Interviewer: A lone histidine lies among the leucines and glutamates of this site on ribonuclease VapC, from Actinomycetes.

The target sequence: MPGSLIYLDSSVALRTLLDVPERERLRAWIDRTPHVLSSRLLRTEVIRVLRREGRSPAEAAPLLDRVGLLEIGQETFTVAESIERHVRTLGALHLASALLIGEPVTVATHDTAMAEVARHLGLAVIDPVVGDT

The starting nanobody: EVQLVESGGGVVQPGGSLRLSCAASGFTISTFAMSWVRQAPGKGPEWVSAIIGRIDKSYYADSVKGRFTISRDNSKNTLYLQMNSLRPEDTALYYCAKDLVLINGKWLGISSQGTLVTVSS

Backbone model:
């Protein structure tokens, strides 16, 4: 739909970079998705994984150049701290960032715990890794 | 056209109260995240409070928690900030804001012009 925003987390983002069967399909999906956002945290998450895998951080550029990265502010921490359902800290910060967007947003994640909490918070969720686009 | 128009600022003594209003047009505040932000003279913007309409929850900066209340009236498409127990440190230009609106292919935040709140003894 025109005007739909996608909020992307690292579980999907990393699969556009790592040697996985779905990599090229996910790259194509991002290329044809007009409004892809994430948190500034995504850059850090992606670069740390690339380094752990012995790969150059420069490999993240094609992905990160396509994703609008939202700044983290005091409001992000405040909202994340109030999420009652269990989710890892970085997941809570991603969900808080998505909640604070002033437009309707769909969370794109392959992390089932994050997906469950996102739905509980009233966010639409898709999993592009399993072909849910 | 998306607009935010605020009102309600003024001069009060410490311990006093004020209520700020922010009338929205061009969108419905009931579903979107809305914020109050303030900027004291010579300082950068400071987030004060947010209401996230889709989950109907409100959040506050630690510096105002317990003294300020954000609310909305959906029939008037208006956001409010009730400010009680005001302190000189609350002196600032207050404005309401809506983050990330898509306008002509660009992602833009919008805000009101601001209303001055002065707390002095």
């Amino acid at each position: 739909m025109p005007g739909s925003l996608i909020y992307l987390d690292s579980s999907v983002a990393l699969r556009t970079l790592l040697d996985v069967p779905e990599r090229e399909r996910l790259r194509a999906w991002i290329d044809r998705t007009p409004h892809v956002l994430s948190s500034r945290l995504l850059r850090t998450e992606v670069i740390r994984v690339l380094r752990r895998e012995g790969r150059s951080p420069a490999e993240a550029a094609p992905l990160l150049d396509r994703v609008g990265l939202l700044e983290i502010g005091q409001e992000t921490f405040t909202v994340a701290e109030s999420i009652e359902r269990h989710v890892r800290t970085l997941g809570a910060l991603h969900l808080a960032s998505a909640l604070l967007i002033g437009e309707p947003v769909t969370v794109a994640t392959h992390d089932t715990a994050m997906a469950e909490v996102a739905r509980h918070l009233g966010l639409a969720v898709i999993d592009p890794v399993v072909g849910d686009t | 056209e998306v607009q935010l128009v605020e009102s309600g600022g003024g001069v009060v003594q410490p311990g006093g109260s004020l209520r700020l209003s922010c009338a929205a047009s061009g969108f419905t505040i009931s579903t979107f995240a809305m914020s109050w932000v303030r900027q004291a003279p010579g300082k950068g913007p400071e987030w004060v409070s947010a209401i996230i309409g889709r989950i109907d929850k409100s959040y506050y900066a630690d510096s105002v928690k317990g003294r300020f209340t954000i609310s909305r009236d959906n029939s008037k498409n208006t956001l409010y900030l009730q400010m009680n127990s005001l302190r000189p440190e609350d002196t600032a230009l207050y404005y309401c804001a809506k983050d990330l609106v898509l306008i002509n292919g660009k992602w833009l935040g919008i805000s009101s012009q601001g209303t001055l709140v002065t707390v002095s003894s």

How do they meet?

Designer: All structures and binding outcomes here are computer predictions, not measurements. Numbering each chain sequentially, binder Trp107 rests against that histidine, target His35, and against Leu5. Binder Ala33 and Ile52 cover target Leu100, while binder Trp47 and Tyr59 lie along the target helix spanning Gln74 to Ser82.

Interviewer: What happens with p.Ala33Thr in CDR1 and p.Ile55Phe in CDR2?

Designer: Predicted affinity decreases sharply. Ala33 and Ile55 originally touch target Leu100 and Leu121, respectively, but the variant cannot be placed reliably. Either larger side chain could be responsible.

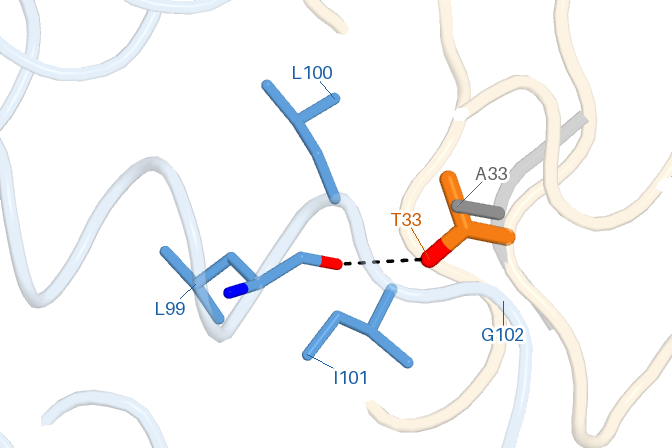
Close-up of p.Ala33Thr, with the old side chain gray, the new one orange, and target Leu99 through Gly102 blue. In every panel, a dashed line is a polar contact in that particular model; some don't hold up in repeat predictions, and the text doesn't count them.

Interviewer: And p.Phe32Arg, in CDR1?

Designer: It decreases predicted affinity. The phenyl ring lies on target Gly102, Glu103 and Pro104. Arginine might seem to suit the glutamate, yet no dependable binding arrangement emerges.

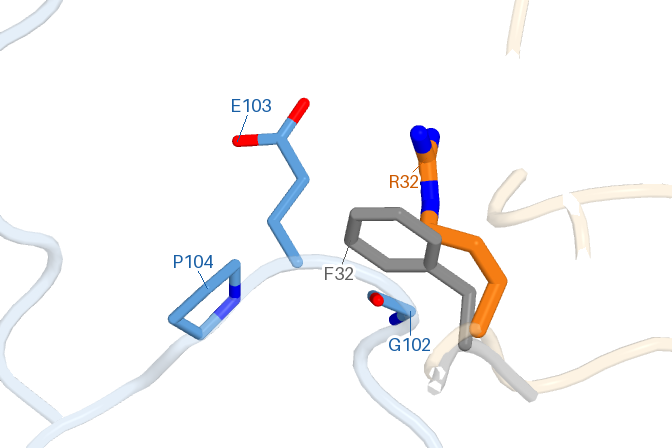
The p.Phe32Arg substitution beside target Gly102, Glu103 and Pro104.

Interviewer: What about p.Tyr59Asn, on the strand leaving CDR2?

Designer: There is a large decrease in predicted affinity. Tyrosine covers target Thr78, Val79 and Ser82, whereas with asparagine the binder's placement is uncertain. A short polar amide probably cannot replace the ring's broad face.

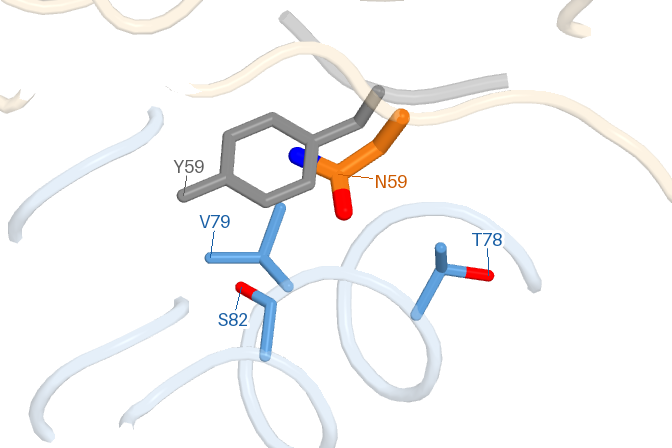
Target Thr78, Val79 and Ser82 around p.Tyr59Asn.

Interviewer: And p.Tyr59Phe?

Designer: Predicted affinity increases, making this the baseline. The ring still covers target Thr78, Val79 and Ser82, and binder Lys57 gains a salt bridge to target Glu84. This patch seems to prefer an aromatic ring without the hydroxyl.

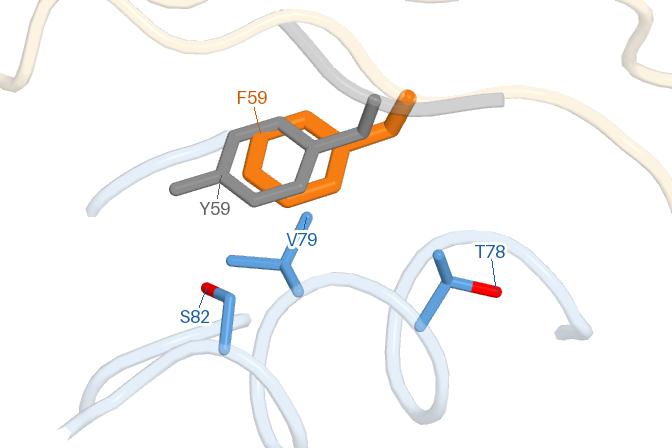
The p.Tyr59Phe substitution with target Thr78, Val79 and Ser82.

Interviewer: How does p.Phe32Pro fare?

Designer: Predicted affinity decreases. Proline reaches only target Gly102, giving up Glu103 and Pro104. The Lys57 salt bridge goes, as does binder Lys98's hydrogen bond to the Gly102 backbone. Proline's rigidity may distort the loop.

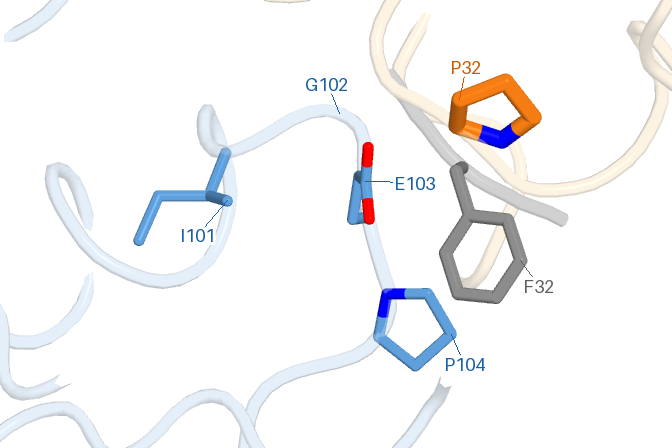
A view of p.Phe32Pro with target Ile101 through Pro104.

Interviewer: What of p.Phe32Ser with p.Asp99Thr, in CDR3?

Designer: Predicted affinity increases greatly, and both enter the baseline. Ser32 only grazes the loop that phenylalanine covered. Asp99 hydrogen-bonds to the backbone of target Gly102 but sits near the equally negative Glu103; neutral Thr99 bonds to the backbone of target Leu100 instead.

The binder shifts, bringing Trp107 onto target Leu5, His35 and Glu103, while losing those same Lys57 and Lys98 bonds and Ile55's contact with target Leu121. Relief of charge repulsion is plausible, though neither substitution can be credited alone.

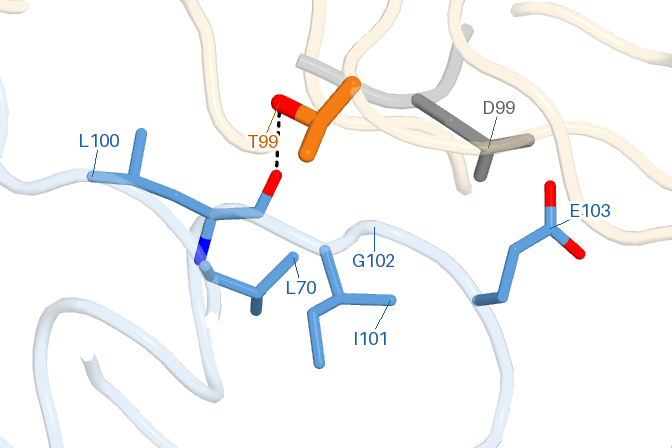
The p.Asp99Thr substitution with target Leu70 and Leu100 through Glu103.

Interviewer: Suppose p.Phe59Tyr comes with p.Trp107Leu, in CDR3?

Designer: The pair decreases predicted affinity. Tyr59 keeps the same helix contacts. Leu107 retains target Leu5 and His35 but trades Gly3 and Glu103 for Leu37. Binder Arg54 and Thr99 lose their hydrogen bonds to the backbone of target Gly122 and Leu100. Given the earlier preference for Phe59, leucine may not be solely responsible.

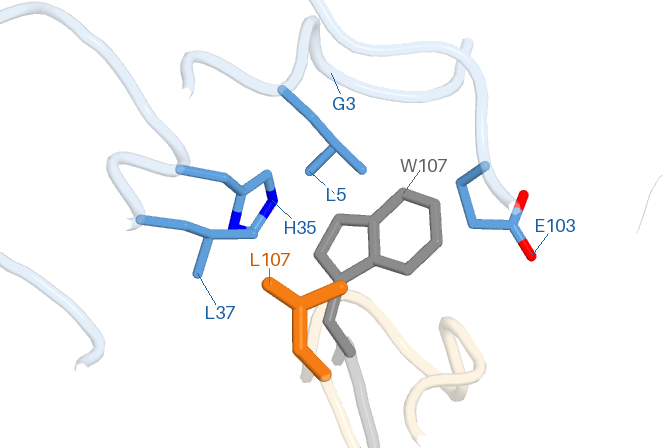
Target Gly3, Leu5, His35, Leu37 and Glu103 around p.Trp107Leu.

Interviewer: And p.Arg54Val, in CDR2, with p.Trp107His?

Designer: Predicted affinity decreases steeply. Val54 loses the Gly122 bond and merely brushes target Leu99. His107 makes no lasting contact where tryptophan spanned a patch, and Thr99's hydrogen bond disappears. Both substitutions could contribute.

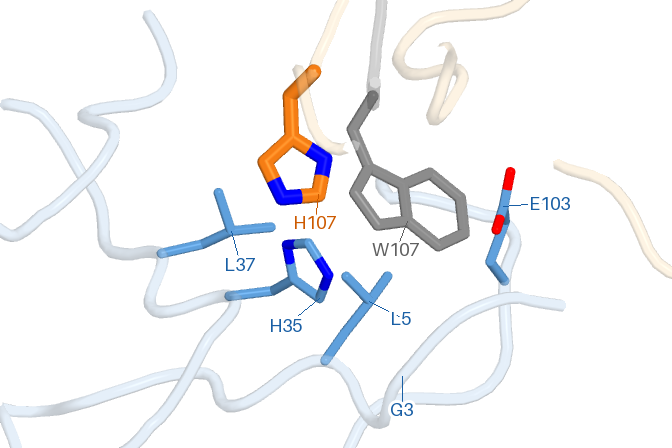
A view of p.Trp107His with target Leu5, His35 and Glu103.

Interviewer: What about p.Thr31Tyr in CDR1 with p.Ala50Met at the base of CDR2?

Designer: A large decrease in predicted affinity follows. Position 31 skims target Gly102 either way. Ala50 only brushes target Leu100, whereas methionine presses on it and Glu75, and binder Ile52 loses its own contact with that leucine. Crowding by methionine is possible, but tyrosine's effect cannot be separated.

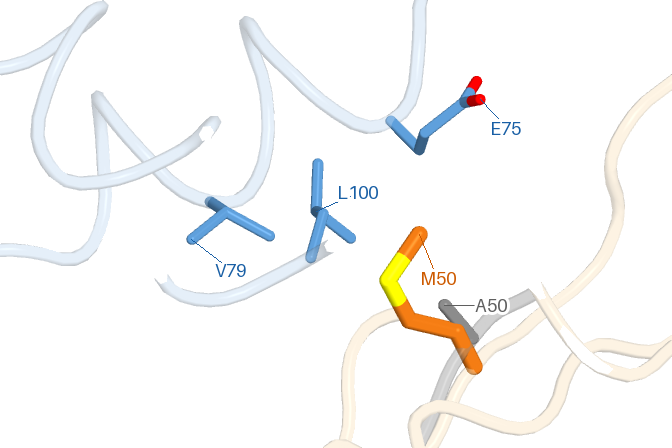
The p.Ala50Met substitution beside target Glu75, Val79 and Leu100.

Interviewer: What does p.Trp107His do alone?

Designer: It strongly decreases predicted affinity. Histidine meets target Leu70, leaving Gly3, Leu5, His35 and Glu103. Its smaller, more polar ring apparently cannot hold the surface that the indole covers.

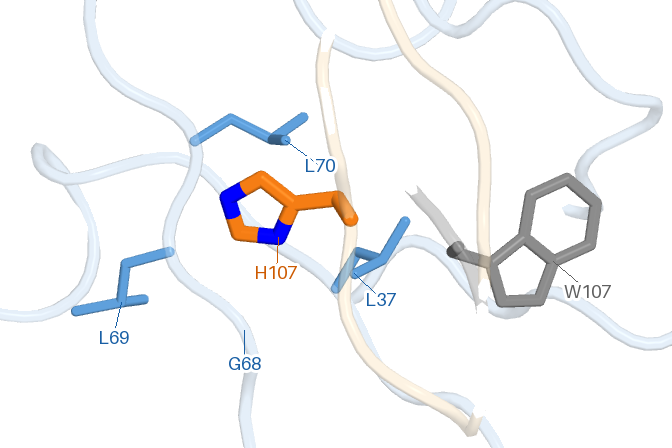
The p.Trp107His substitution near target Leu37 and Leu70, with the old binder overlaid on the new pose.

Interviewer: And p.Arg54Gly?

Designer: Predicted affinity decreases. Glycine loses the bond to target Gly122 and finds no stable partner. A new contact between binder Thr99 and target Ile101 seemingly does not compensate.

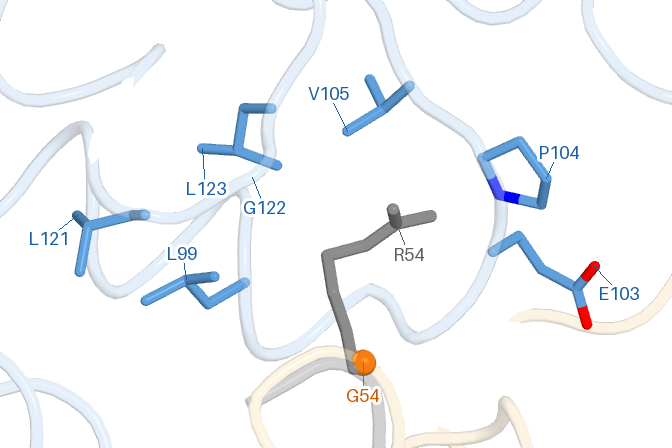
Target Leu99, Gly122 and Leu123 around p.Arg54Gly.

Interviewer: How about p.Ala33Asn?

Designer: Here predicted affinity decreases. In place of alanine's contact with target Leu100, asparagine hydrogen-bonds to the Leu99 and Leu100 backbones and touches Gly102. The binder shifts, gaining contacts with target Leu70, Glu71 and Gln74, but Thr99 loses its hydrogen bond and Trp107 leaves target Leu5 and His35. The rearrangement seems to cost more than the new bonds provide.

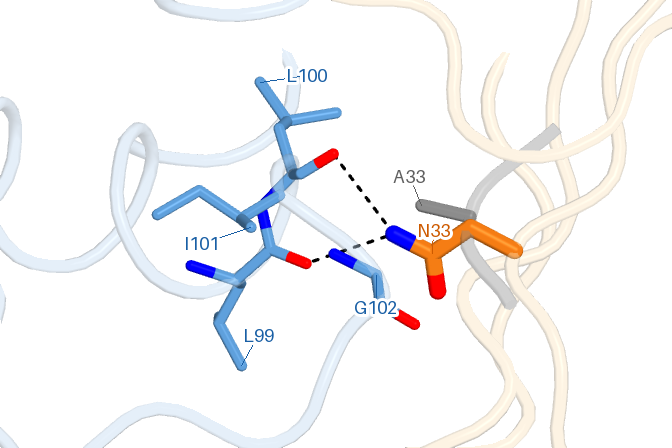
A view of p.Ala33Asn with target Leu99 through Gly102.

Interviewer: What about p.Ala50Val with p.Arg54Lys?

Designer: Predicted affinity is essentially unchanged, so the baseline stays. Valine rests more fully on target Leu100. Lysine, long and positive like arginine, preserves the hydrogen bond to target Gly122 and lies against it and Leu123.

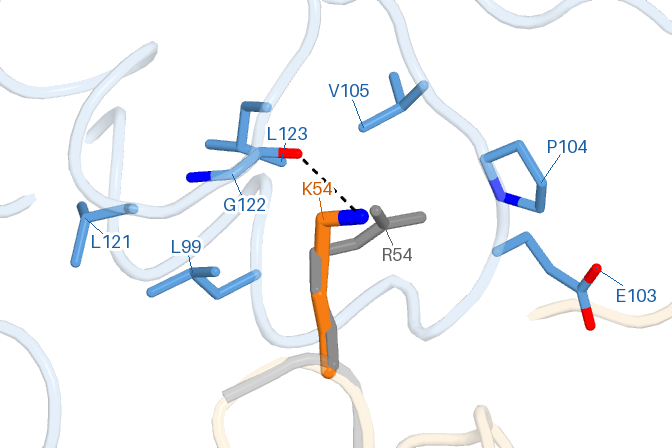
The p.Arg54Lys substitution with target Leu99, Gly122 and Leu123.

Interviewer: And p.Gly53Ala, in CDR2?

Designer: It increases predicted affinity and joins the baseline. Neither residue touches the target consistently, but binder Arg54 now rests on target Gly122, Thr99 touches target Ile101, and Lys98 hydrogen-bonds to Ile101's backbone. Alanine may act indirectly by restricting the loop's flexibility.

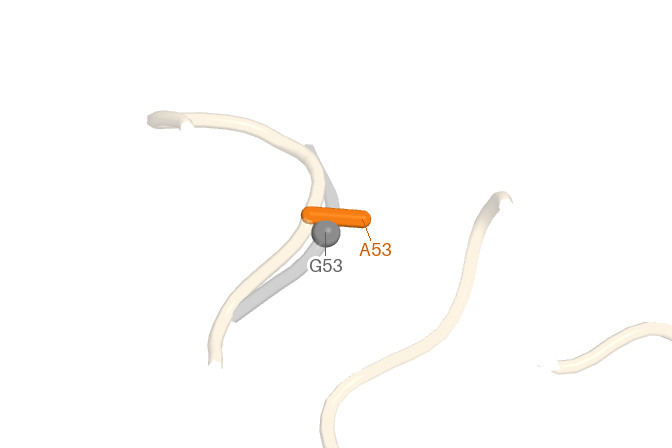
The p.Gly53Ala substitution, with no target residue near enough to show.

Interviewer: What happens with p.Arg54Trp?

Designer: Predicted affinity decreases greatly. Arginine lies along target Leu99, Gly122 and Leu123 with its hydrogen bond, while tryptophan sits on Glu103 and Pro104. The binder shifts: Ala33 trades target Leu100 for Gly102, Trp47 leaves target Gln74, and Ile52 leaves target Val79. The rigid ring probably cannot follow arginine's path.

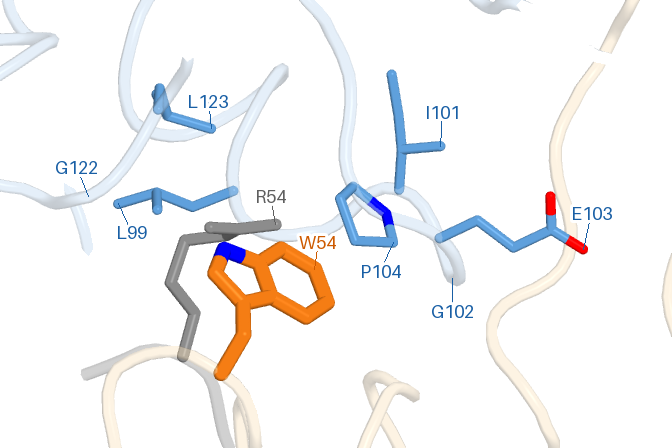
Target Leu99, Glu103, Pro104 and Gly122 around p.Arg54Trp.

Interviewer: Which design is best overall?

Designer: The one carrying p.Phe32Ser, p.Gly53Ala, p.Tyr59Phe and p.Asp99Thr. Its predicted affinity is far above the starting design's, and its interface is modelled with confidence.

Its sequence: EVQLVESGGGVVQPGGSLRLSCAASGFTISTSAMSWVRQAPGKGPEWVSAIIARIDKSFYADSVKGRFTISRDNSKNTLYLQMNSLRPEDTALYYCAKTLVLINGKWLGISSQGTLVTVSS

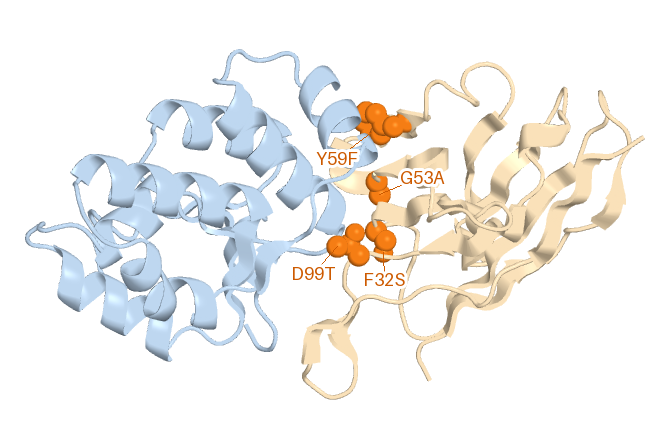
The final complex, with the target pale blue, the binder pale orange and the substituted side chains as orange spheres.

Interviewer: So what does this target want from a binder?

Designer: The predictions favor nonpolar cover for target Leu99 and Leu100, supplied by binder Ala33, Ile52 and Ile55. Aromatics flank it: Trp47 and Phe59 on the target helix around Thr78, and Trp107 on target Leu5 and His35.

They also favor hydrogen bonds to the target backbone from Lys98, Thr99 and a long, positive residue at 54, with alanine at 53. Near target Glu103, Lys98 supplies a salt bridge, and Ser32 with neutral Thr99 is preferred as a pair.

They argue against arginine or proline at 32, asparagine at 33 or 59, glycine or tryptophan at 54, and histidine at 107. Less certainly, they disfavor a long side chain at 50 and negative charge at 99.